# Fitting a minibinder to a thioredoxin-like protein

A site that mixes greasy side chains, exposed backbone and charged residues poses a chemical problem: a binder must cover the nonpolar surface without stranding polar groups. The target here was a thioredoxin-like fold domain-containing protein from Lautropia dentalis. All structures and binding effects were computed, not measured, and may be mistaken.

Target: MDGHFEGTPPPVIQYVDKLAGFREGKGAPGDTVYIFFDPRCPYCRAAYNGTRTHVRQGATIKWIPVALLGRREPTPDGKYLDQKGMRLSATILQNGDPAFLERVLGRKEPIETAPAGATVNNLLDNEKMMTLLFQASPDSGDAGVPAALYLDHRTGIARLTTGLSEQVIREDILGKP

Starting 63-residue binder: PPFFSISLLMRMFNLSDRDIDRLIEALKKLKKNGDDDEVSDVIEELLEILEEIRARRRRARRR

Modelled complex:
């Protein structure tokens, strides 16, 4: 377990880089901040809005949706997931246009898209990986959104944080002291 | 920094119908009192979630 958060890049960075999400920027996985988010979450919108300057300046963020906030109901294929969160996430995952990330997450536009079967599975995998990461990192507290996984270049250790205030993002995650 | 905890969400889904009604009413009053935009966004999302839970329970009871 501890060996999964160390390496070049740490294995957990590689695992998370394979998850379905929306990538902004062109950095390698070791220079990417992986943010787990729920499209219905106001704190996730604050994290999105608080990182726009950093992304314009070359930061790399991969936004990994989970559908946590609403009541879970059966999907057409028999899985259980927040239906509204799933359909909002499908807009982000299935279009590939950064404008939809801004519209759904940043501006809270209610643009829902019918989820492909792969999208349902991807959202369940994203939630499972987030759960495993928080279980493996005892110093992170309760699992929740928004959450960021990133490589701390000073130590070479992958770090997992929750609650992404603009100051934390600027000073601890994306900024340099 | 604030976040939505998975464990807290699970507790919300287990509230009684009476507690859900009370919380919805309290949040509506807080929304009307003109709080700042970030607080209003959180209140609005909590209201959406709670009203969704209530609506689902009411539909289930009509069956």
């Amino acid at each position: 377990m501890d060996g999964h958060f160390e390496g070049t890049p740490p294995p957990v960075i590689q695992y998370v880089d394979k998850l379905a999400g929306f990538r902004e920027g062109k950095g390698a996985p070791g220079d990417t901040v992986y943010i787990f988010f729920d499209p219905r979450c106001p704190y996730c919108r604050a994290a999105y809005n608080g990182t726009r300057t950093h992304v314009r300046q070359g930061a790399t963020i991969k936004w990994i949706p989970v559908a946590l906030l609403g009541r879970r109901e059966p999907t057409p294929d028999g899985k259980y997931l927040d239906q509204k969160g799933m359909r909002l996430s499908a807009t982000i995952l299935q279009n590939g246009d950064p404008a939809f990330l801004e519209r759904v997450l940043g501006r809270k536009e209610p643009i829902e898209t019918a989820p492909a079967g792969a999208t349902v599975n991807n959202l369940l995998d994203n939630e499972k990986m987030m759960t495993l990461l928080f279980q493996a990192s005892p110093d992170s507290g309760d699992a929740g959104v928004p959450a960021a996984l990133y490589l701390d270049h000073r130590t070479g250790i992958a770090r997992l944080t929750t609650g992404l205030s603009e100051q934390v993002i600027r000073e601890d995650i994306l900024g340099k002291p | 920094p604030p976040f939505f905890s998975i464990s807290l969400l699970m507790r919300m889904f287990n509230l009684s119908d009476r507690d859900i009604d009370r919380l919805i009413e309290a949040l509506k009053k807080l929304k009307k009192n003109g709080d700042d935009d970030e607080v209003s966004d959180v209140i609005e999302e909590l209201l959406e979630i709670l009203e969704e839970i209530r609506a689902r329970r009411r539909r289930a009871r009509r069956r």

Each round altered the best design so far, and only predicted improvements were carried forward.

## Round 1: Position 41

Changing the binder's aspartate 41 to asparagine brought a predicted decline in binding. Asp41, in helix 3, had rested against the target's Pro42. The variant could not be placed reliably, so no new contacts explained the loss.

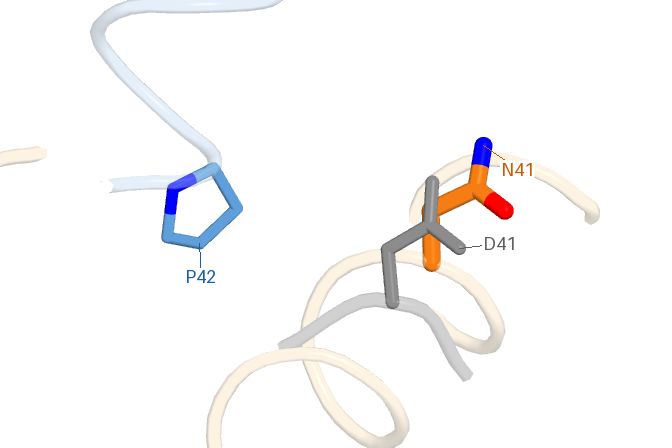
Aspartate 41 to asparagine near Pro42, with the old side chain gray, the new one orange and target residues blue. In every panel, a dashed line is a polar contact in that particular model; the discussion ignores those that don't recur across predictions.

## Round 2: Position 45

With glutamate 45 to asparagine, modelled binding was impaired. This helix 3 glutamate had touched the target's Pro42 and formed a salt bridge with its Arg40. A neutral amide cannot pair charges, but the variant's position was too uncertain to establish a cause.

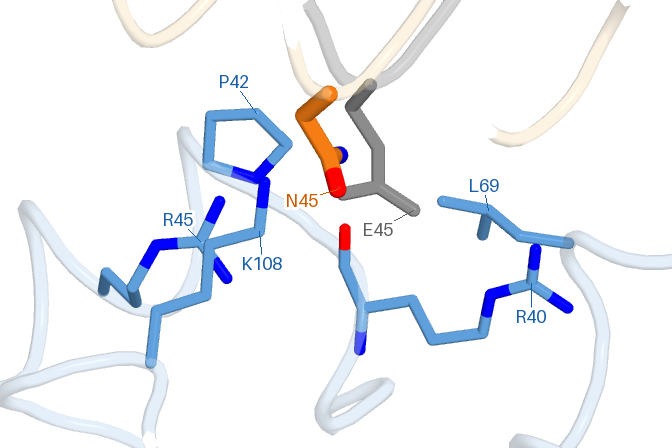
Glutamate 45 to asparagine, overlaid on the earlier pose, near the target's Arg40 and Pro42.

## Round 3: Position 1

Proline 1 to histidine was predicted to bind more weakly than the best design so far. Pro1, at the tip of the binder's opening loop, had lain against the target's Gly163 and Ser165. No dependable arrangement emerged to explain the result.

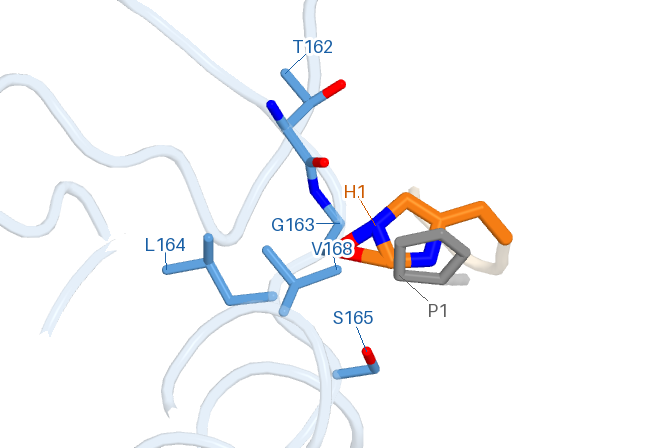
Proline 1 to histidine near the target's Gly163 and Ser165.

## Round 4: Position 5

With serine 5 to tyrosine, the binder appeared in the model to hold the target less tightly. This loop serine had only grazed the target's Asp142, Ala143 and Gly144. A bulky ring may not have fitted, though the variant's placement was unresolved.

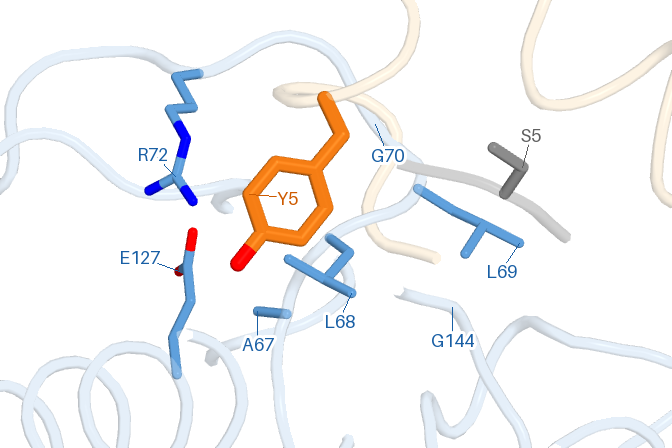
Serine 5 to tyrosine, overlaid on the earlier pose, near the target's Leu68, Leu69 and Gly144.

## Round 5: Position 45

After glutamate 45 to aspartate, the computed interface was plausibly less stable. Aspartate kept the charge that had paired with the target's Arg40, but on a shorter arm. Charge alone seemed insufficient, although this variant also lacked a trustworthy pose.

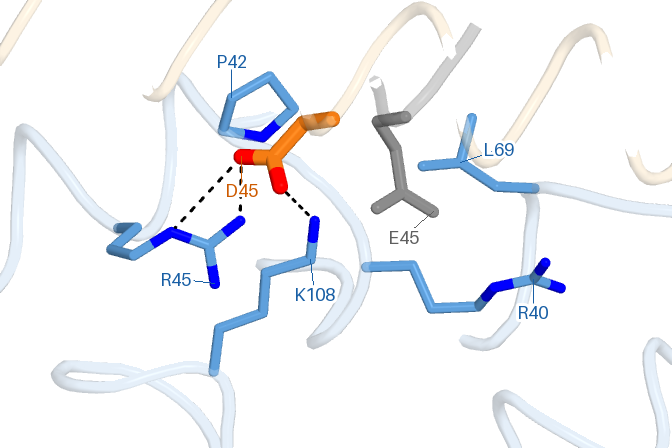
Glutamate 45 to aspartate near the target's Arg40 and Pro42.

## Round 6: Position 56

Predicted binding after arginine 56 to phenylalanine was far better than that of the best design so far. Arg56, in helix 3, had touched the target's Arg71 and formed a salt bridge with its Glu73. Phenylalanine retained only the Arg71 contact. An aromatic face can lie favorably against arginine, and removing a positive charge beside Arg71 probably helped too. Phe56 was carried forward.

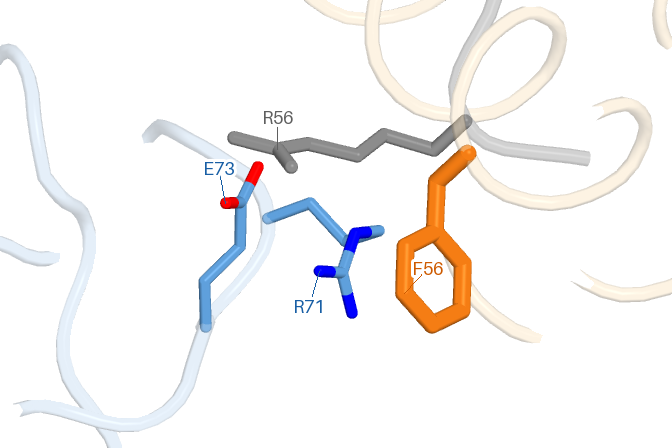
Arginine 56 to phenylalanine beside the target's Arg71 and Glu73.

## Round 7: Positions 13, 45 and 56

Three replacements came together: phenylalanine 13 to tyrosine, glutamate 45 to threonine and phenylalanine 56 to tyrosine. The predicted outcome was an improvement, and all were kept.

In helix 1, Phe13 had rested on the target's Gly70 and Arg71, whereas Tyr13 hydrogen-bonded to the backbone of Leu69 and Gly70. Thr45 still touched the target's Pro42 but gave up the Arg40 salt bridge. Tyr56 added a hydrogen bond to its contact with Arg71. Elsewhere, the binder's Asp41 paired with the target's Arg45. No single replacement could be credited, but the charge at binder position 45 was dispensable in this combination.

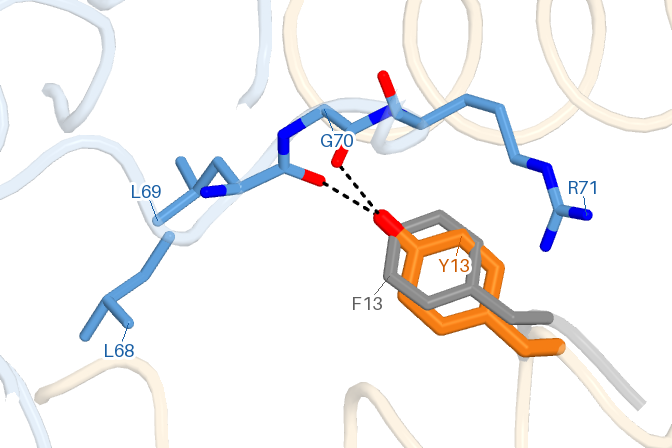
Phenylalanine 13 to tyrosine beside the target's Leu69, Gly70 and Arg71.

## Round 8: Position 6

Under isoleucine 6 to valine, modelled binding was preserved. The smaller helix 1 residue lost contact with the target's Leu68 but still touched Ala143 and kept the backbone hydrogen bond to it. That bond may have mattered more than side-chain length. Ile6 stayed.

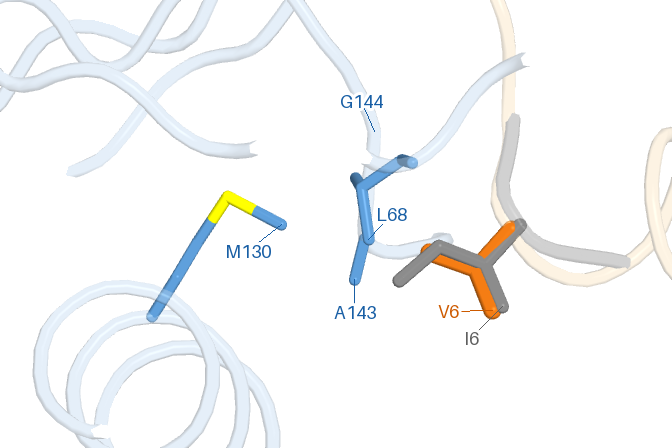
Isoleucine 6 to valine near the target's Leu68 and Ala143.

## Round 9: Position 4

Phenylalanine 4 to tyrosine gave weaker predicted binding. Both rings nestled among the target's Cys41, Pro42, Tyr43 and Leu69, and the loop kept its backbone hydrogen bond to Val145. The binder's neighboring Phe3 lost contact with the target's Asp142. These similar contacts explained little, though a hydroxyl without a partner may be costly in such nonpolar surroundings.

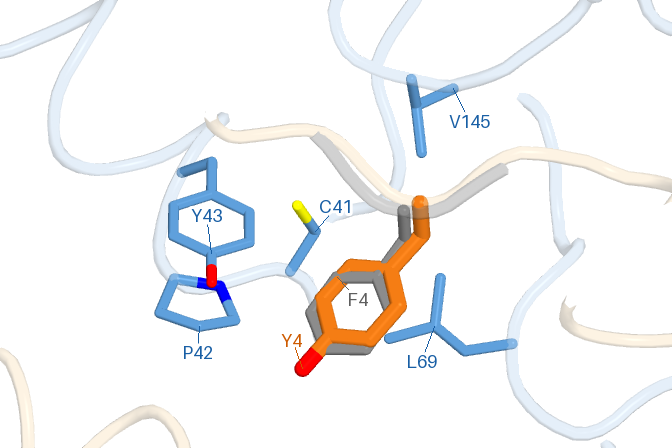
Phenylalanine 4 to tyrosine among the target's Cys41, Pro42, Tyr43 and Leu69.

## Round 10: Position 48

With glutamate 48 to arginine, the binder was predicted to grip the target far less tightly. Glu48, in helix 3, had formed salt bridges with the target's Arg40 and Lys84. Arginine forfeited these and pressed a like charge against Arg40. The binder's Tyr13, Tyr56 and Arg59 also lost contacts, suggesting that repulsion disturbed the wider interface.

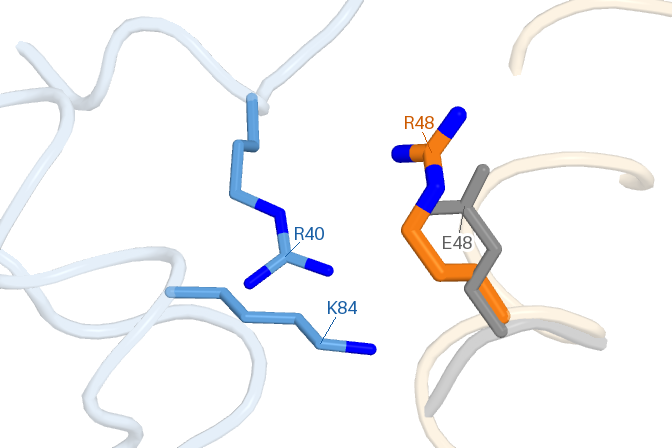
Glutamate 48 to arginine beside the target's Arg40 and Lys84.

## Round 11: Position 52

The modelled interface after glutamate 52 to aspartate was plausibly less stable. The shorter helix 3 residue kept the salt bridge to the target's Arg40 and no longer lay near Asp82, but lost a hydrogen bond to the Arg71 backbone. The binder's Glu48 also lost its pairing with the target's Lys84, among other shifts. Reach probably mattered alongside charge.

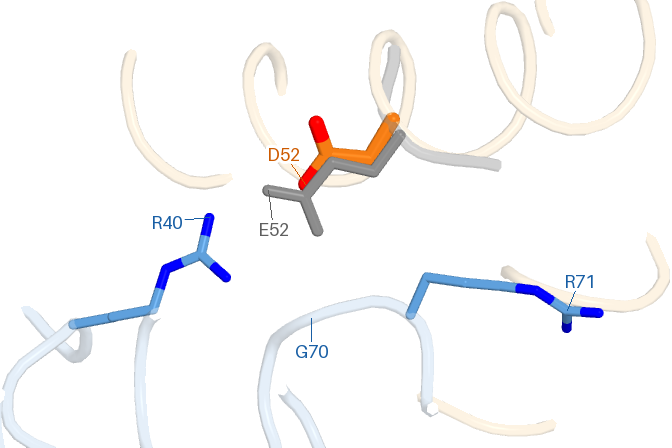
Glutamate 52 to aspartate near the target's Arg40 and Arg71.

## Round 12: Position 38

Computed binding after glutamate 38 to leucine was better than that of the best design so far. Glu38, in helix 3, had merely brushed the target's Tyr43, while leucine settled against both Pro42 and Tyr43. A greasy side chain likely covered these rings better than a carboxylate, which prefers water. The binder's Glu52 also moved clear of the target's Asp82. Leu38 was retained.

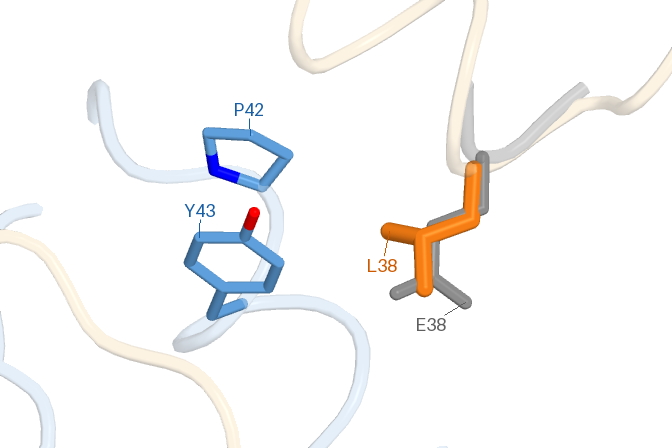
Glutamate 38 to leucine beside the target's Pro42 and Tyr43.

## Round 13: Position 56

Replacing tyrosine 56 with tryptophan brought essentially no predicted change. The larger ring touched the target's Glu73 as well as Arg71, but the binder's Phe4 lost contact with Pro42 and its Tyr13 lost a hydrogen bond to Leu69. The position seemed to accept various aromatic rings without rewarding extra size. Tyr56 remained.

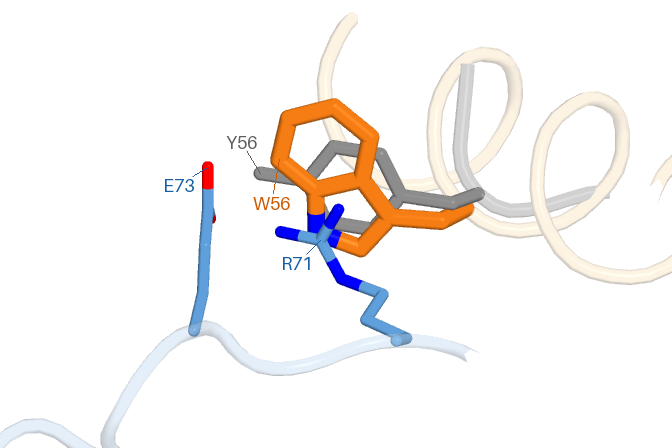
Tyrosine 56 to tryptophan beside the target's Arg71 and Glu73.

## Round 14: Position 52

Under glutamate 52 to lysine, predicted binding was impaired. Lysine traded the salt bridge with the target's Arg40 for one with Asp82, but sat near the positive Arg40 and Lys84. The binder's Tyr13 also lost contacts. Repulsion probably outweighed the new pairing.

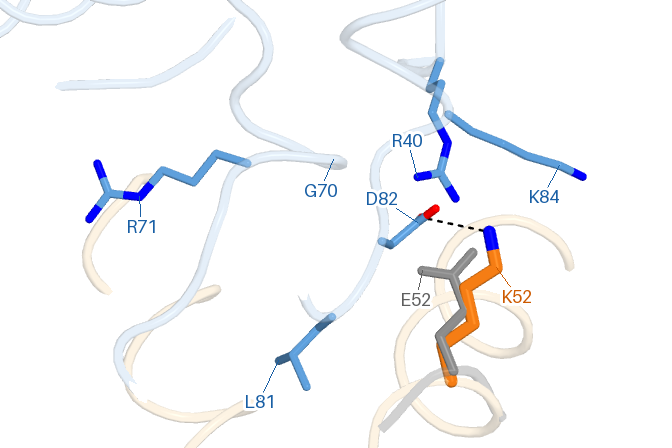
Glutamate 52 to lysine among the target's Arg40, Asp82 and Lys84.

## Round 15: Position 3

Phenylalanine 3 to tyrosine was computed to bind more strongly. In the opening loop, Phe3 had lain against the target's Gly144 and Thr162. Tyrosine kept these contacts, reached Asp142 and Val145, and hydrogen-bonded to the Asp142 backbone. Unlike at binder position 4, the replacement found a new polar partner, which may explain the difference. Tyr3 was adopted, although the binder's Glu52 again lay near the target's Asp82.

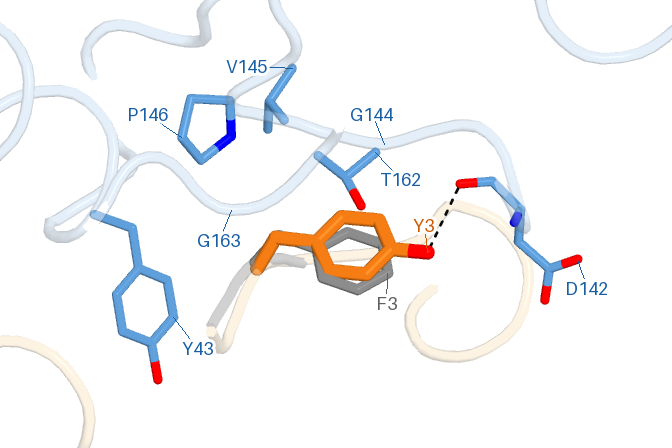
Phenylalanine 3 to tyrosine near the target's Asp142, Gly144, Val145 and Thr162.

## Round 16: Positions 13, 38 and 45

With tyrosine 13 to phenylalanine, leucine 38 to glutamate and threonine 45 to valine together, the modelled binder appeared to hold the target less tightly. Phe13 still touched the target's Gly70 and Arg71, but lost the Arg72 contact and the hydrogen bonds to the Leu68 and Arg71 backbone. Glu38 kept Tyr43 but lost Pro42, as did the binder's Phe4, while Val45 touched Arg40 as well as Pro42. Round 12 suggested that removing leucine contributed, but the individual costs could not be separated.

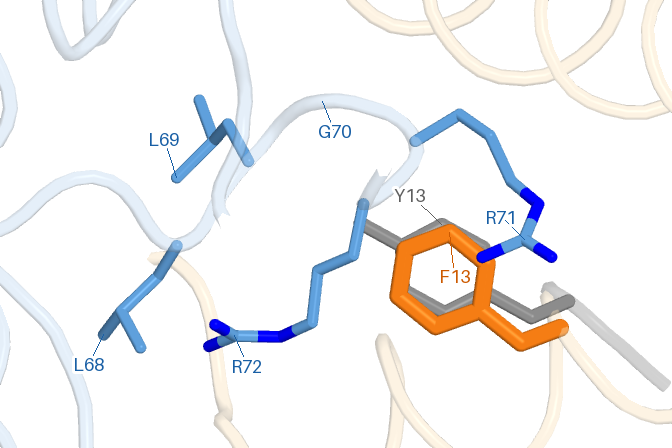
Tyrosine 13 to phenylalanine along the target's Leu68 to Arg72.

## Round 17: Position 6

After isoleucine 6 to valine, the predicted interface was plausibly as stable as before. As in round 8, valine gave up the target's Leu68 while keeping its contact and backbone hydrogen bond with Ala143. Ile6 was left in place.

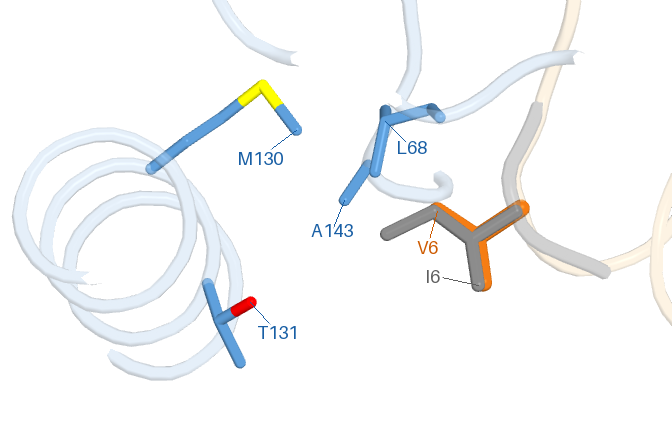
Isoleucine 6 to valine near the target's Leu68 and Ala143.

## The resulting design

The best design overall came from round 15 and carried Tyr3, Tyr13, Leu38, Thr45 and Tyr56. Its interface was modelled with confidence, and its predicted binding was far better than the starting binder's.

Final sequence: PPYFSISLLMRMYNLSDRDIDRLIEALKKLKKNGDDDLVSDVIETLLEILEEIRAYRRRARRR

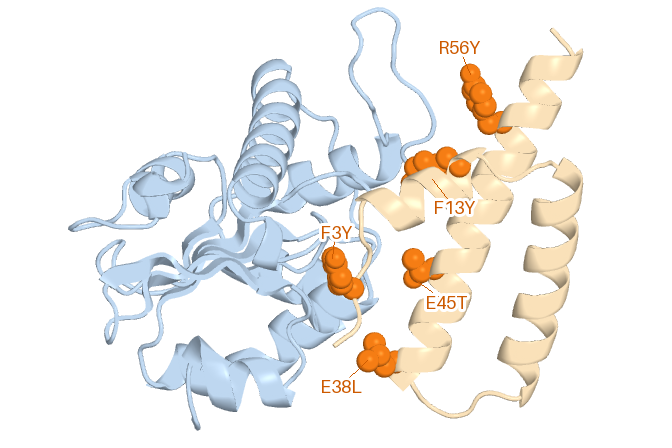
The final complex, with the target pale blue, the binder pale orange and side chains that differ from the start as orange spheres.

## What this target wants from a binder

The predictions favored nonpolar cover around the target's Pro42, Tyr43 and Leu69, notably phenylalanine at binder position 4 and leucine at 38. Binder residues 4 and 6 made backbone hydrogen bonds to the target's Val145 and Ala143, with isoleucine or valine serving at 6. Tyrosine was favored where it could bond to target backbone: at position 3 and, less certainly, at 13. Position 56 suited an aromatic ring beside the target's Arg71 to Glu73 loop, and positions 48 and 52 suited glutamates facing its Arg40 and Lys84.

The predictions argued most strongly against positive charge at binder positions 48 and 56, and also against lysine or aspartate at 52 and tyrosine at 4. On the starting binder, they also disfavored histidine at 1, tyrosine at 5, asparagine at 41, and asparagine or aspartate at 45, for reasons that remained uncertain.